The target is PRTRC system protein B: MASEVDICNVALGHLGDTGNIASLYPPEGSAQAEHCARFYPMARDSLLTLHTWGFATRRVPLAQLQSDVPGWDYAYTFPTDTLTVLAVHAPNDPDPVAGGLFNPTHPYVCETNAAGNRTIYCNVPNAVMRGIFRVTSTERFTPLFTTALSWQLASMLAGPVIKGDEGRAEGKRCAQMMQAFLSQAVGHDTNQREAKPKFTPSGILARGAGIAHDG

The starting design is a 90-residue minibinder: SKRAIVDEIVFVLTALAQARGDQPEGAMDDFEEDLDELIDRVASEPGNEDLLERLEEIKERFQELREDFTLDILMDLMERILQATIAFAS

Predicted structure:
Amino acid sequence: MASEVDICNVALGHLGDTGNIASLYPPEGSAQAEHCARFYPMARDSLLTLHTWGFATRRVPLAQLQSDVPGWDYAYTFPTDTLTVLAVHAPNDPDPVAGGLFNPTHPYVCETNAAGNRTIYCNVPNAVMRGIFRVTSTERFTPLFTTALSWQLASMLAGPVIKGDEGRAEGKRCAQMMQAFLSQAVGHDTNQREAKPKFTPSGILARGAGIAHDG
Amino acid sequence: SKRAIVDEIVFVLTALAQARGDQPEGAMDDFEEDLDELIDRVASEPGNEDLLERLEEIKERFQELREDFTLDILMDLMERILQATIAFAS
Repeated sequence: MASEVDICNVALGHLGDTGNIASLYPPEGSAQAEHCARFYPMARDSLLTLHTWGFATRRVPLAQLQSDVPGWDYAYTFPTDTLTVLAVHAPNDPDPVAGGLFNPTHPYVCETNAAGNRTIYCNVPNAVMRGIFRVTSTERFTPLFTTALSWQLASMLAGPVIKGDEGRAEGKRCAQMMQAFLSQAVGHDTNQREAKPKFTPSGILARGAGIAHDG
Repeated sequence: SKRAIVDEIVFVLTALAQARGDQPEGAMDDFEEDLDELIDRVASEPGNEDLLERLEEIKERFQELREDFTLDILMDLMERILQATIAFAS
């Protein structure tokens, strides 16, 4: 599995830069290491927001606040590192419908409370949130996500590293490569999350040349 | 759609990163044009008031970057755009 430094060095390699950085936190005092340290977290977090990644999905119990909004029985604070709220559940709820995308079983809203804090309002006591969280451990990334991340970082580094009109053009090329690998990563992630065997009634063979597992 | 807006915000973030190069004017012109398109799109639909407010604040902050280009302002803008994406995706 690639480290953060490895991902940075792959991204620099996409730009044709032969320098290898050795340290990211703290950066070793090279311009390349400083650029990577500034842009890597943004590249990572931006890609994590673009899809509901299985490796970034968790269910966590919510910490209750005093409700300050009429019409909602409960207020909960956002867990640390939450990127996307997907659903609010009761502790003993069964799994959401297989293949369901963002169909919460309980109504909720996400608002900023009177104190300025991001808050989840719902009518579920002892609520459990299912959401997408920031993942900093690169061992948890899929290979296709890691590749897409290296190109996303390269697209952000292109201006600072190459400079001028050539740097802008290379940034656009890197973004196109990122989109290609992101599309593959999204497809692979979606299939893995819904890739369990389904029986196929004999009538489904009339749809074409094979058994389709959609999902 | 929500996904299309998230994609566009990330595109705008990536475009702004190019301004760190040695010819920031072109990158800043591109970014401002893309940001204005995003603002118009978001404003055309009801229910996006929080995102719209964040984008307008980003646009105001961006004028400060044009007046006095510094790395600190650039990175603050990029962070604000990322936080807008995260808030909107929730």

Nothing here has been tested at the bench; the structures and all changes in binding are computed predictions.

The site is mostly helical. Target Phe39, Met42, Leu50 and Met156 provide a nonpolar surface, interspersed with polar Asp45, Ser46, Thr49 and Gln152, and the binder lays helices 1 and 4 across it. On one side, the loop after binder helix 1 follows the target's Gly159 to Gly164 loop, and binder Asp30 in helix 2 pairs with target Arg168. On the other, the end of helix 4 reaches the target strand around Leu83. Each mutant is made from, and compared with, the best design so far, the incumbent.

## Mutant 1: L13Y

Binder Leu13, in helix 1, rests against target Met156. With tyrosine there, predicted affinity falls sharply, and the starting design stays. No reliable pose emerges, so I can only infer that the larger ring and its hydroxyl fit poorly in a space that suits leucine.

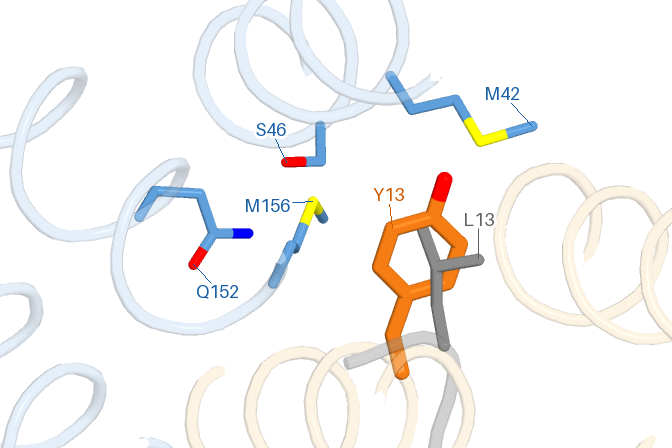
L13Y with target Met42, Ser46, Gln152 and Met156, showing the old side chain in gray, the new in orange and target residues in blue. Dashes in these pictures mark polar contacts in a single prediction; the description keeps to bonds found in a majority of the models.

## Mutant 2: G21H and L71E

Gly21, in the binder's first loop, grazes target Gly159 and Pro160, while Leu71 in helix 4 leans on target Arg38. The double mutant is expected to be a much weaker binder and is dropped. Its placement is uncertain. Histidine might crowd the target loop, or glutamate might spoil the packing at 71, but the two effects cannot be separated.

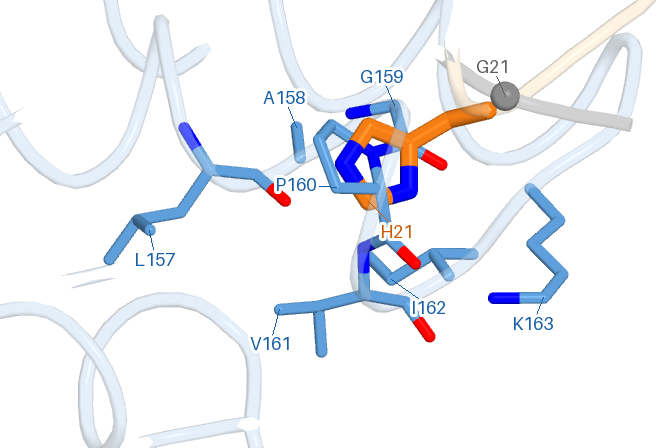
G21H laid onto the earlier design's pose, beside target Leu157 through Lys163.

## Mutant 3: D7R

Asp7, in binder helix 1, only brushes target Leu50. Reversing its charge raises predicted affinity greatly, and this mutant becomes the incumbent.

The arginine also makes little contact. Elsewhere, binder Phe11 gains target Gln179 and binder Met78 gains target Met156. Binder Arg20 loses its contacts with target His35 and Phe39, but escapes the like charge of target Arg38. The benefit may come from this resettling or from longer-range electrostatics; the contacts at position 7 do not explain it.

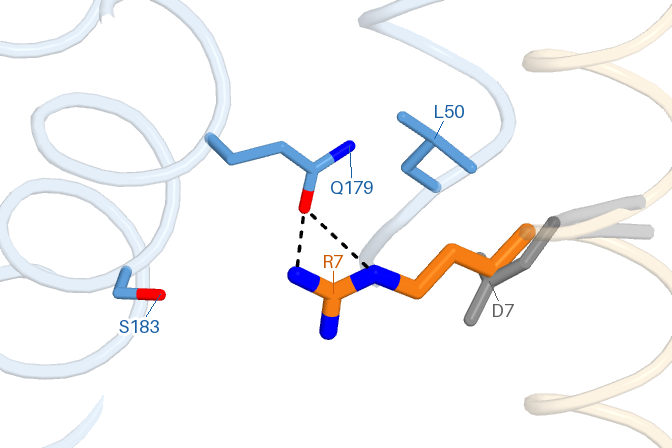
D7R with target Leu50, Gln179 and Ser183.

## Mutant 4: R20A and G21L

Binder Arg20, at the end of helix 1, now lies against target Pro160, and neighboring Gly21 just reaches target Gly159. Predicted affinity drops steeply, so neither substitution is kept. There is no trustworthy pose to inspect. Both mutants replacing Gly21 fare this way, which suggests that the turn needs glycine's small size or flexibility, though neither tests it alone.

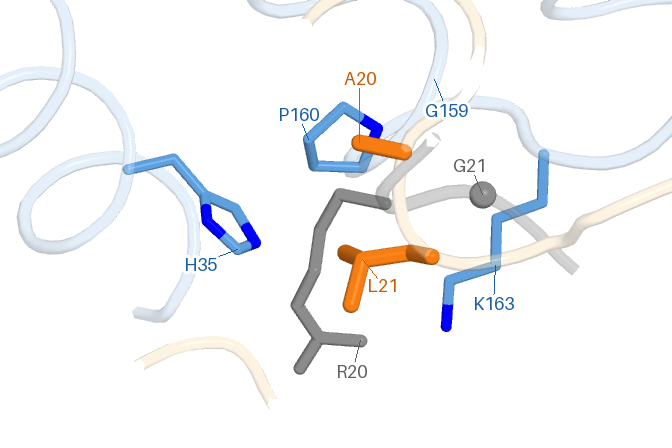
R20A and G21L with target His35, Gly159, Pro160 and Lys163.

## Mutant 5: A27D

Ala27, in binder helix 2, makes glancing contact with target Arg168. The aspartate version is expected to bind far more weakly and is set aside.

Asp27 does form a salt bridge with Arg168, but it also sits near the negative charge of target Asp165. Binder Asp30 loses its bridges to target Arg168 and Lys172, and binder Arg20 leaves target Pro160. The new acid seems to compete with an existing one while adding repulsion.

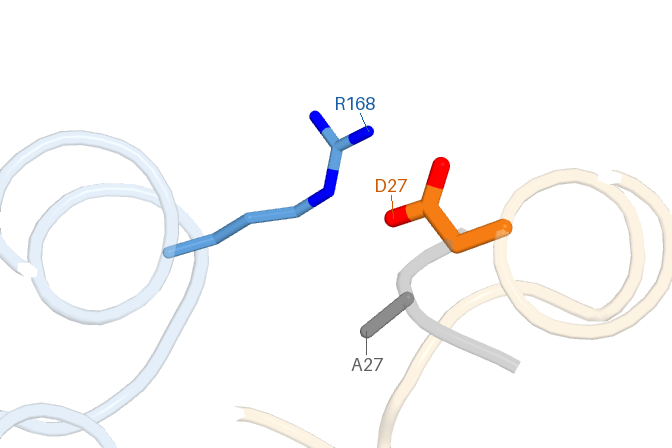
A27D beside target Arg168, with the old binder laid onto the new pose.

## Mutant 6: L82K

From helix 4, binder Leu82 nestles among target Met42, Asp45 and Ser46. Lysine brings a large fall in predicted affinity, and the incumbent stands. The complex cannot be modelled with confidence. Probably the cost of burying a charge mid-interface exceeds anything a pairing with Asp45 could repay.

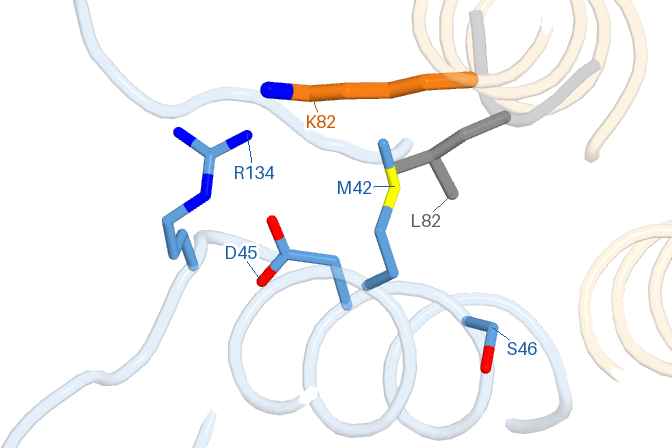
L82K laid onto the earlier design's pose, with target Met42, Asp45, Ser46 and Arg134.

## Mutant 7: E79N

Binder Glu79, also in helix 4, lies along target Met42. This mutant is expected to be a weaker binder, so glutamate stays. The shorter asparagine scarcely reaches Met42, and new contacts from binder Ala17 to target Phe39 and binder Ala27 to target Arg168 do not compensate. Glutamate's methylene groups may be supplying useful packing.

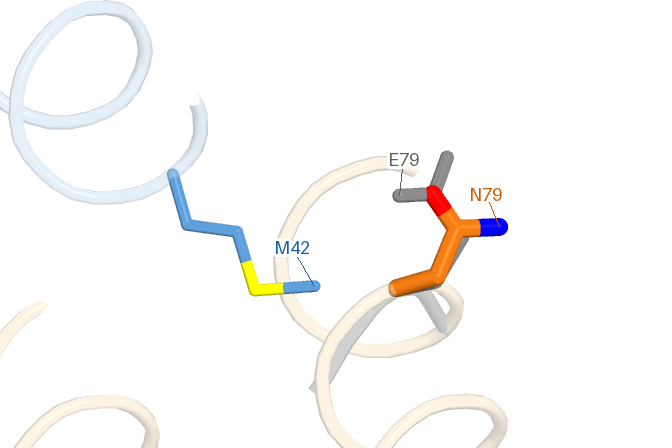
E79N beside target Met42.

## Mutant 8: R7L and Q23S

Binder Arg7 skims target Leu50, and Gln23, in the binder loop, lightly meets target Gly164 and Asp165. Predicted affinity falls with the pair, and both are discarded.

Leu7 settles against target Leu50 and Gln179, while Ser23 hardly touches Gly164. Binder Val6 and Phe11 gain packing, but on helix 4 Leu82 loses target Met42 and Thr85 loses target Thr49. One helix may be tightening at the other's expense, although the lost charge or the shorter loop residue could equally be responsible.

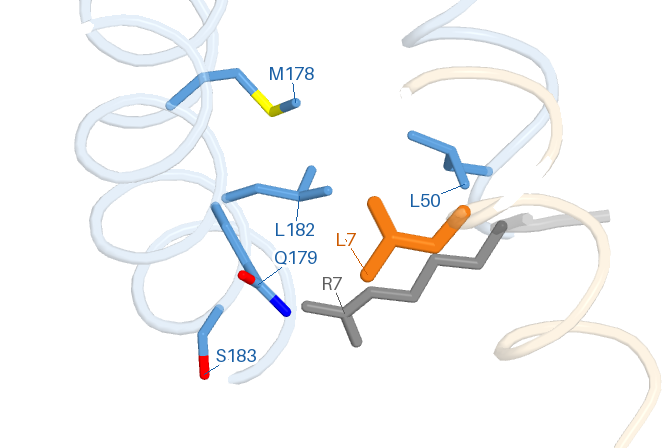
R7L with target Leu50, Met178, Gln179, Leu182 and Ser183.

## Mutant 9: I86L

Ile86, late in binder helix 4, contacts target Leu83. Although only a branch point moves, the mutant is expected to be a much weaker binder and is not retained.

Leu86 keeps Leu83 and adds target Thr49, which binder Thr85 loses. Leucine's shape may displace its neighbor, but such modest contact changes do not fully explain so large an effect.

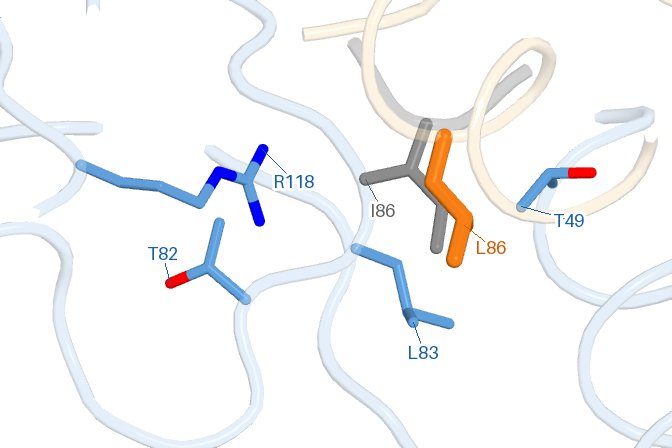
I86L with target Thr49, Thr82, Leu83 and Arg118.

## Mutant 10: R20S

Binder Arg20, resting on target Pro160, is now replaced on its own. Predicted affinity rises substantially, and R20S joins D7R in the incumbent.

Ser20 tucks against target Phe39, and binder Asp22 regains a hydrogen bond to the backbone of target Gly164, though binder Phe11 leaves target Gln179. A small, neutral residue plausibly lets the loop seat better and removes a positive charge from the region of target Arg38. Alanine is small and neutral too, which casts further suspicion on G21L in mutant 4.

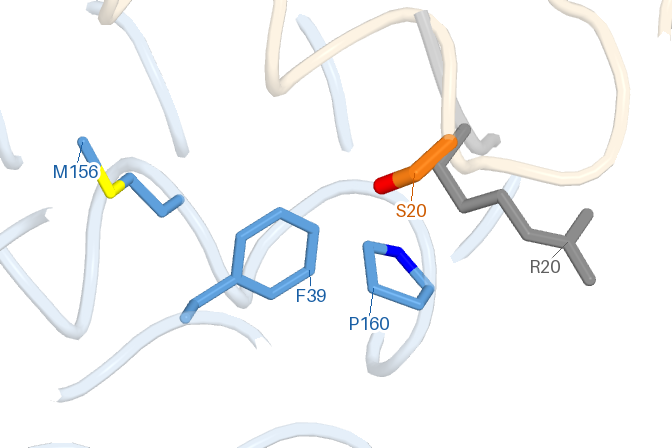
R20S with target Phe39, Met156 and Pro160.

## Mutant 11: V10G

Val10, in binder helix 1, sits against target Ser46 and Leu50. Removing its side chain lowers predicted affinity, leaving the incumbent in place. Gly10 has no persistent contact, and binder Thr14 loses its hydrogen bond to target Gln152. Despite extra packing by binder Phe11 and Leu13, glycine probably leaves a gap and makes the helix less stable.

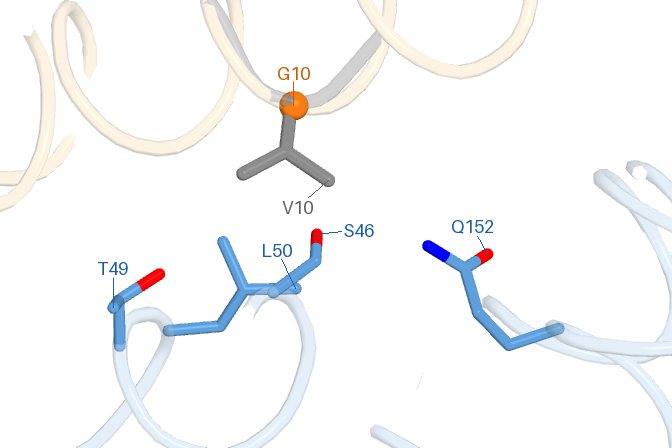
V10G with target Ser46, Thr49, Leu50 and Gln152.

## Mutant 12: V10N and A89L

The same valine, on target Ser46 and Leu50, changes together with binder Ala89, which meets target Thr84 at the end of helix 4. The result is expected to be a stronger binder, and both substitutions carry forward.

Asn10 keeps Leu50 and takes over from binder Thr14 in hydrogen bonding to target Gln152. Leu89 spans target Thr49 and Thr84, and its backbone hydrogen bonds to that of target Val85. Binder Val6, Leu13 and Leu74 also gain packing. Both positions look well matched to partly polar surroundings, but neither can take the credit alone.

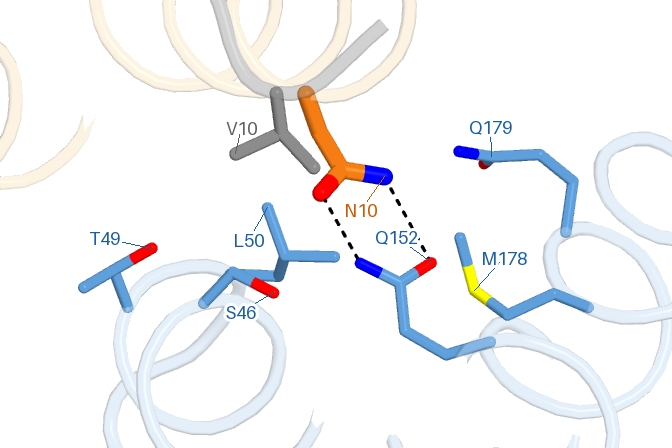
V10N with target Ser46, Thr49, Leu50, Gln152, Met178 and Gln179.

## Mutant 13: T14I and L71D

Thr14, in binder helix 1, now only brushes target Gln152, Ser155, Met156 and Ala175; binder Leu71 still leans on target Arg38. Predicted affinity is essentially unchanged, so the incumbent remains.

Ile14 fits against Ser155 and Met156, and Asp71 stays on Arg38 without a salt bridge. Both may be neutral, or a gain may cancel a loss. That an acid is tolerated at 71 here hints that G21H is the greater problem in mutant 2.

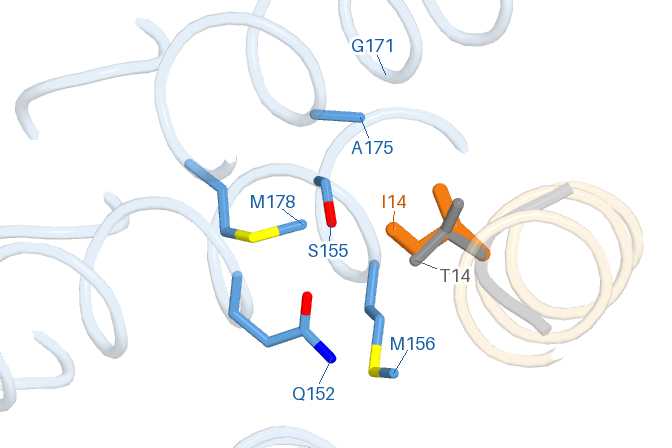
T14I with target Gln152, Ser155, Met156, Gly171, Ala175 and Met178.

## Mutant 14: L89N

Binder Leu89 covers target Thr49 and Thr84 and shares a backbone hydrogen bond with target Val85. With asparagine, the design is expected to bind about as well, and leucine is retained.

Asn89 hydrogen bonds to Thr84 and the backbone of Thr49. The Val85 bond goes, as do the contacts of binder Leu71 and Leu74 with target Arg38 and Phe39. The polar gains appear to balance these losses.

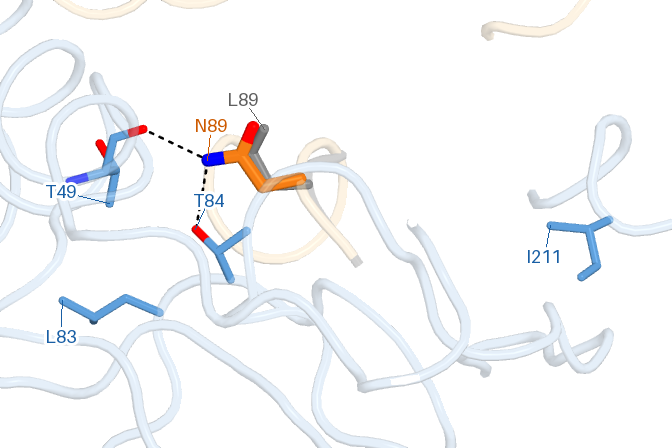
L89N with target Thr49, Leu83, Thr84 and Ile211.

## Mutant 15: L89Q

Glutamine replaces the same leucine beside target Thr49, Thr84 and Val85. Predicted affinity holds level, and the incumbent is unchanged. Gln89 makes the same hydrogen bonds as asparagine and preserves the backbone bond to Val85, while binder Leu71 and Leu74 again lose their packing. This edge of the site seems to accept either nonpolar contact or amide hydrogen bonds.

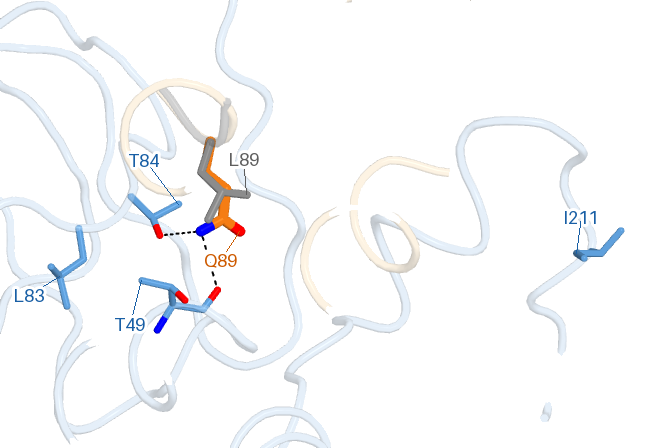
L89Q with target Thr49, Leu83, Thr84 and Ile211.

## Mutant 16: R3G

Arg3, at the start of binder helix 1, hydrogen bonds to target His51. The mutant is expected to be neither a stronger nor a weaker binder and is not adopted. Gly3 makes no lasting contact, while binder Ser90 gains a hydrogen bond to target Arg118. A peripheral bond like that of Arg3 probably competes with water and is worth little.

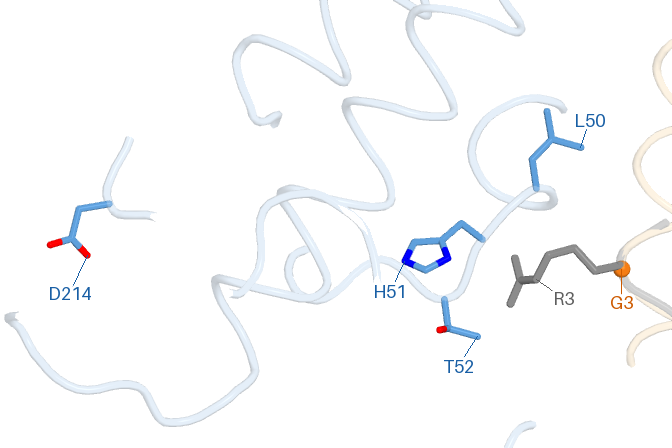
R3G with target Leu50, His51, Thr52 and Asp214.

## Mutant 17: T85R

Thr85, in binder helix 4, rests on target Thr49. With arginine, predicted affinity falls a long way, and threonine stays.

Arg85 hydrogen bonds to target Ser46 and Thr49 and lies on target Leu50. However, binder Val6 and Asn10 both lose Leu50, and Asn10 loses its bond to target Gln152. The long side chain apparently makes its contacts by taking space from helix 1.

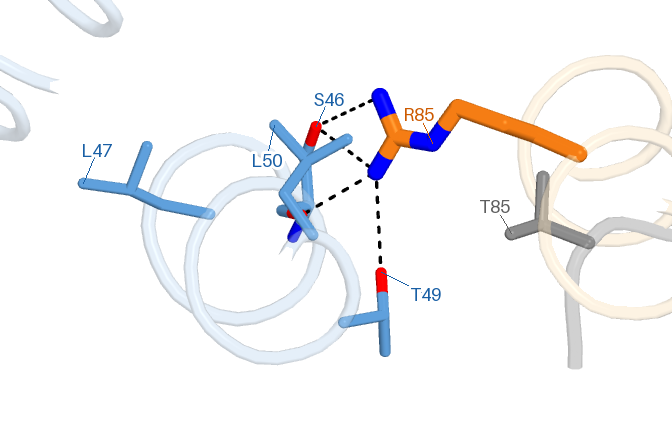
T85R with target Ser46, Leu47, Thr49 and Leu50.

## The resulting design

The best design overall is mutant 12, which carries D7R, V10N, R20S and A89L. Its modelled interface is confident, and it is expected to be a much stronger binder than the starting design.

Its sequence is: SKRAIVREINFVLTALAQASGDQPEGAMDDFEEDLDELIDRVASEPGNEDLLERLEEIKERFQELREDFTLDILMDLMERILQATIAFLS

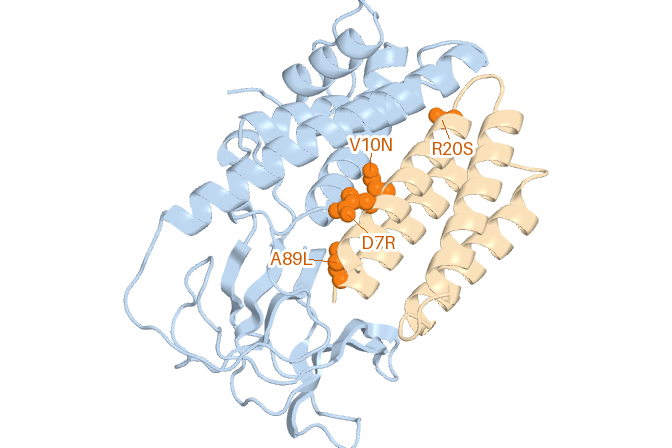
The whole final complex, with the target in pale blue, the binder in pale orange and the side chains that differ from the start as orange spheres.

## What the target wants

The predictions favor a closely fitted nonpolar core, with binder Leu13, Ala17, Met75, Met78 and Leu82 covering target Phe39, Met42 and Met156. Along helix 4 they prefer glutamate's reach at 79, compact threonine at 85 and isoleucine over leucine at 86. In helix 1 they favor arginine over aspartate at 7, serine over arginine at 20, and a side chain at 10 that reaches target Leu50, with asparagine also bonding to target Gln152. At the rim, binder Asp22 holds the target loop and binder Asp30 pairs with target Arg168 and Lys172. Position 89 accepts leucine or an amide, and position 3 can lose its side chain.

The predictions argue against a bulky ring at binder position 13, lysine at 82, glycine at 10, a competing acid at 27 and, less certainly, a large residue in place of Gly21. They also caution against judging a side chain by its own contacts: at 27, 85 and 86, the new residue gains interactions while other binder residues lose theirs, and predicted affinity falls sharply.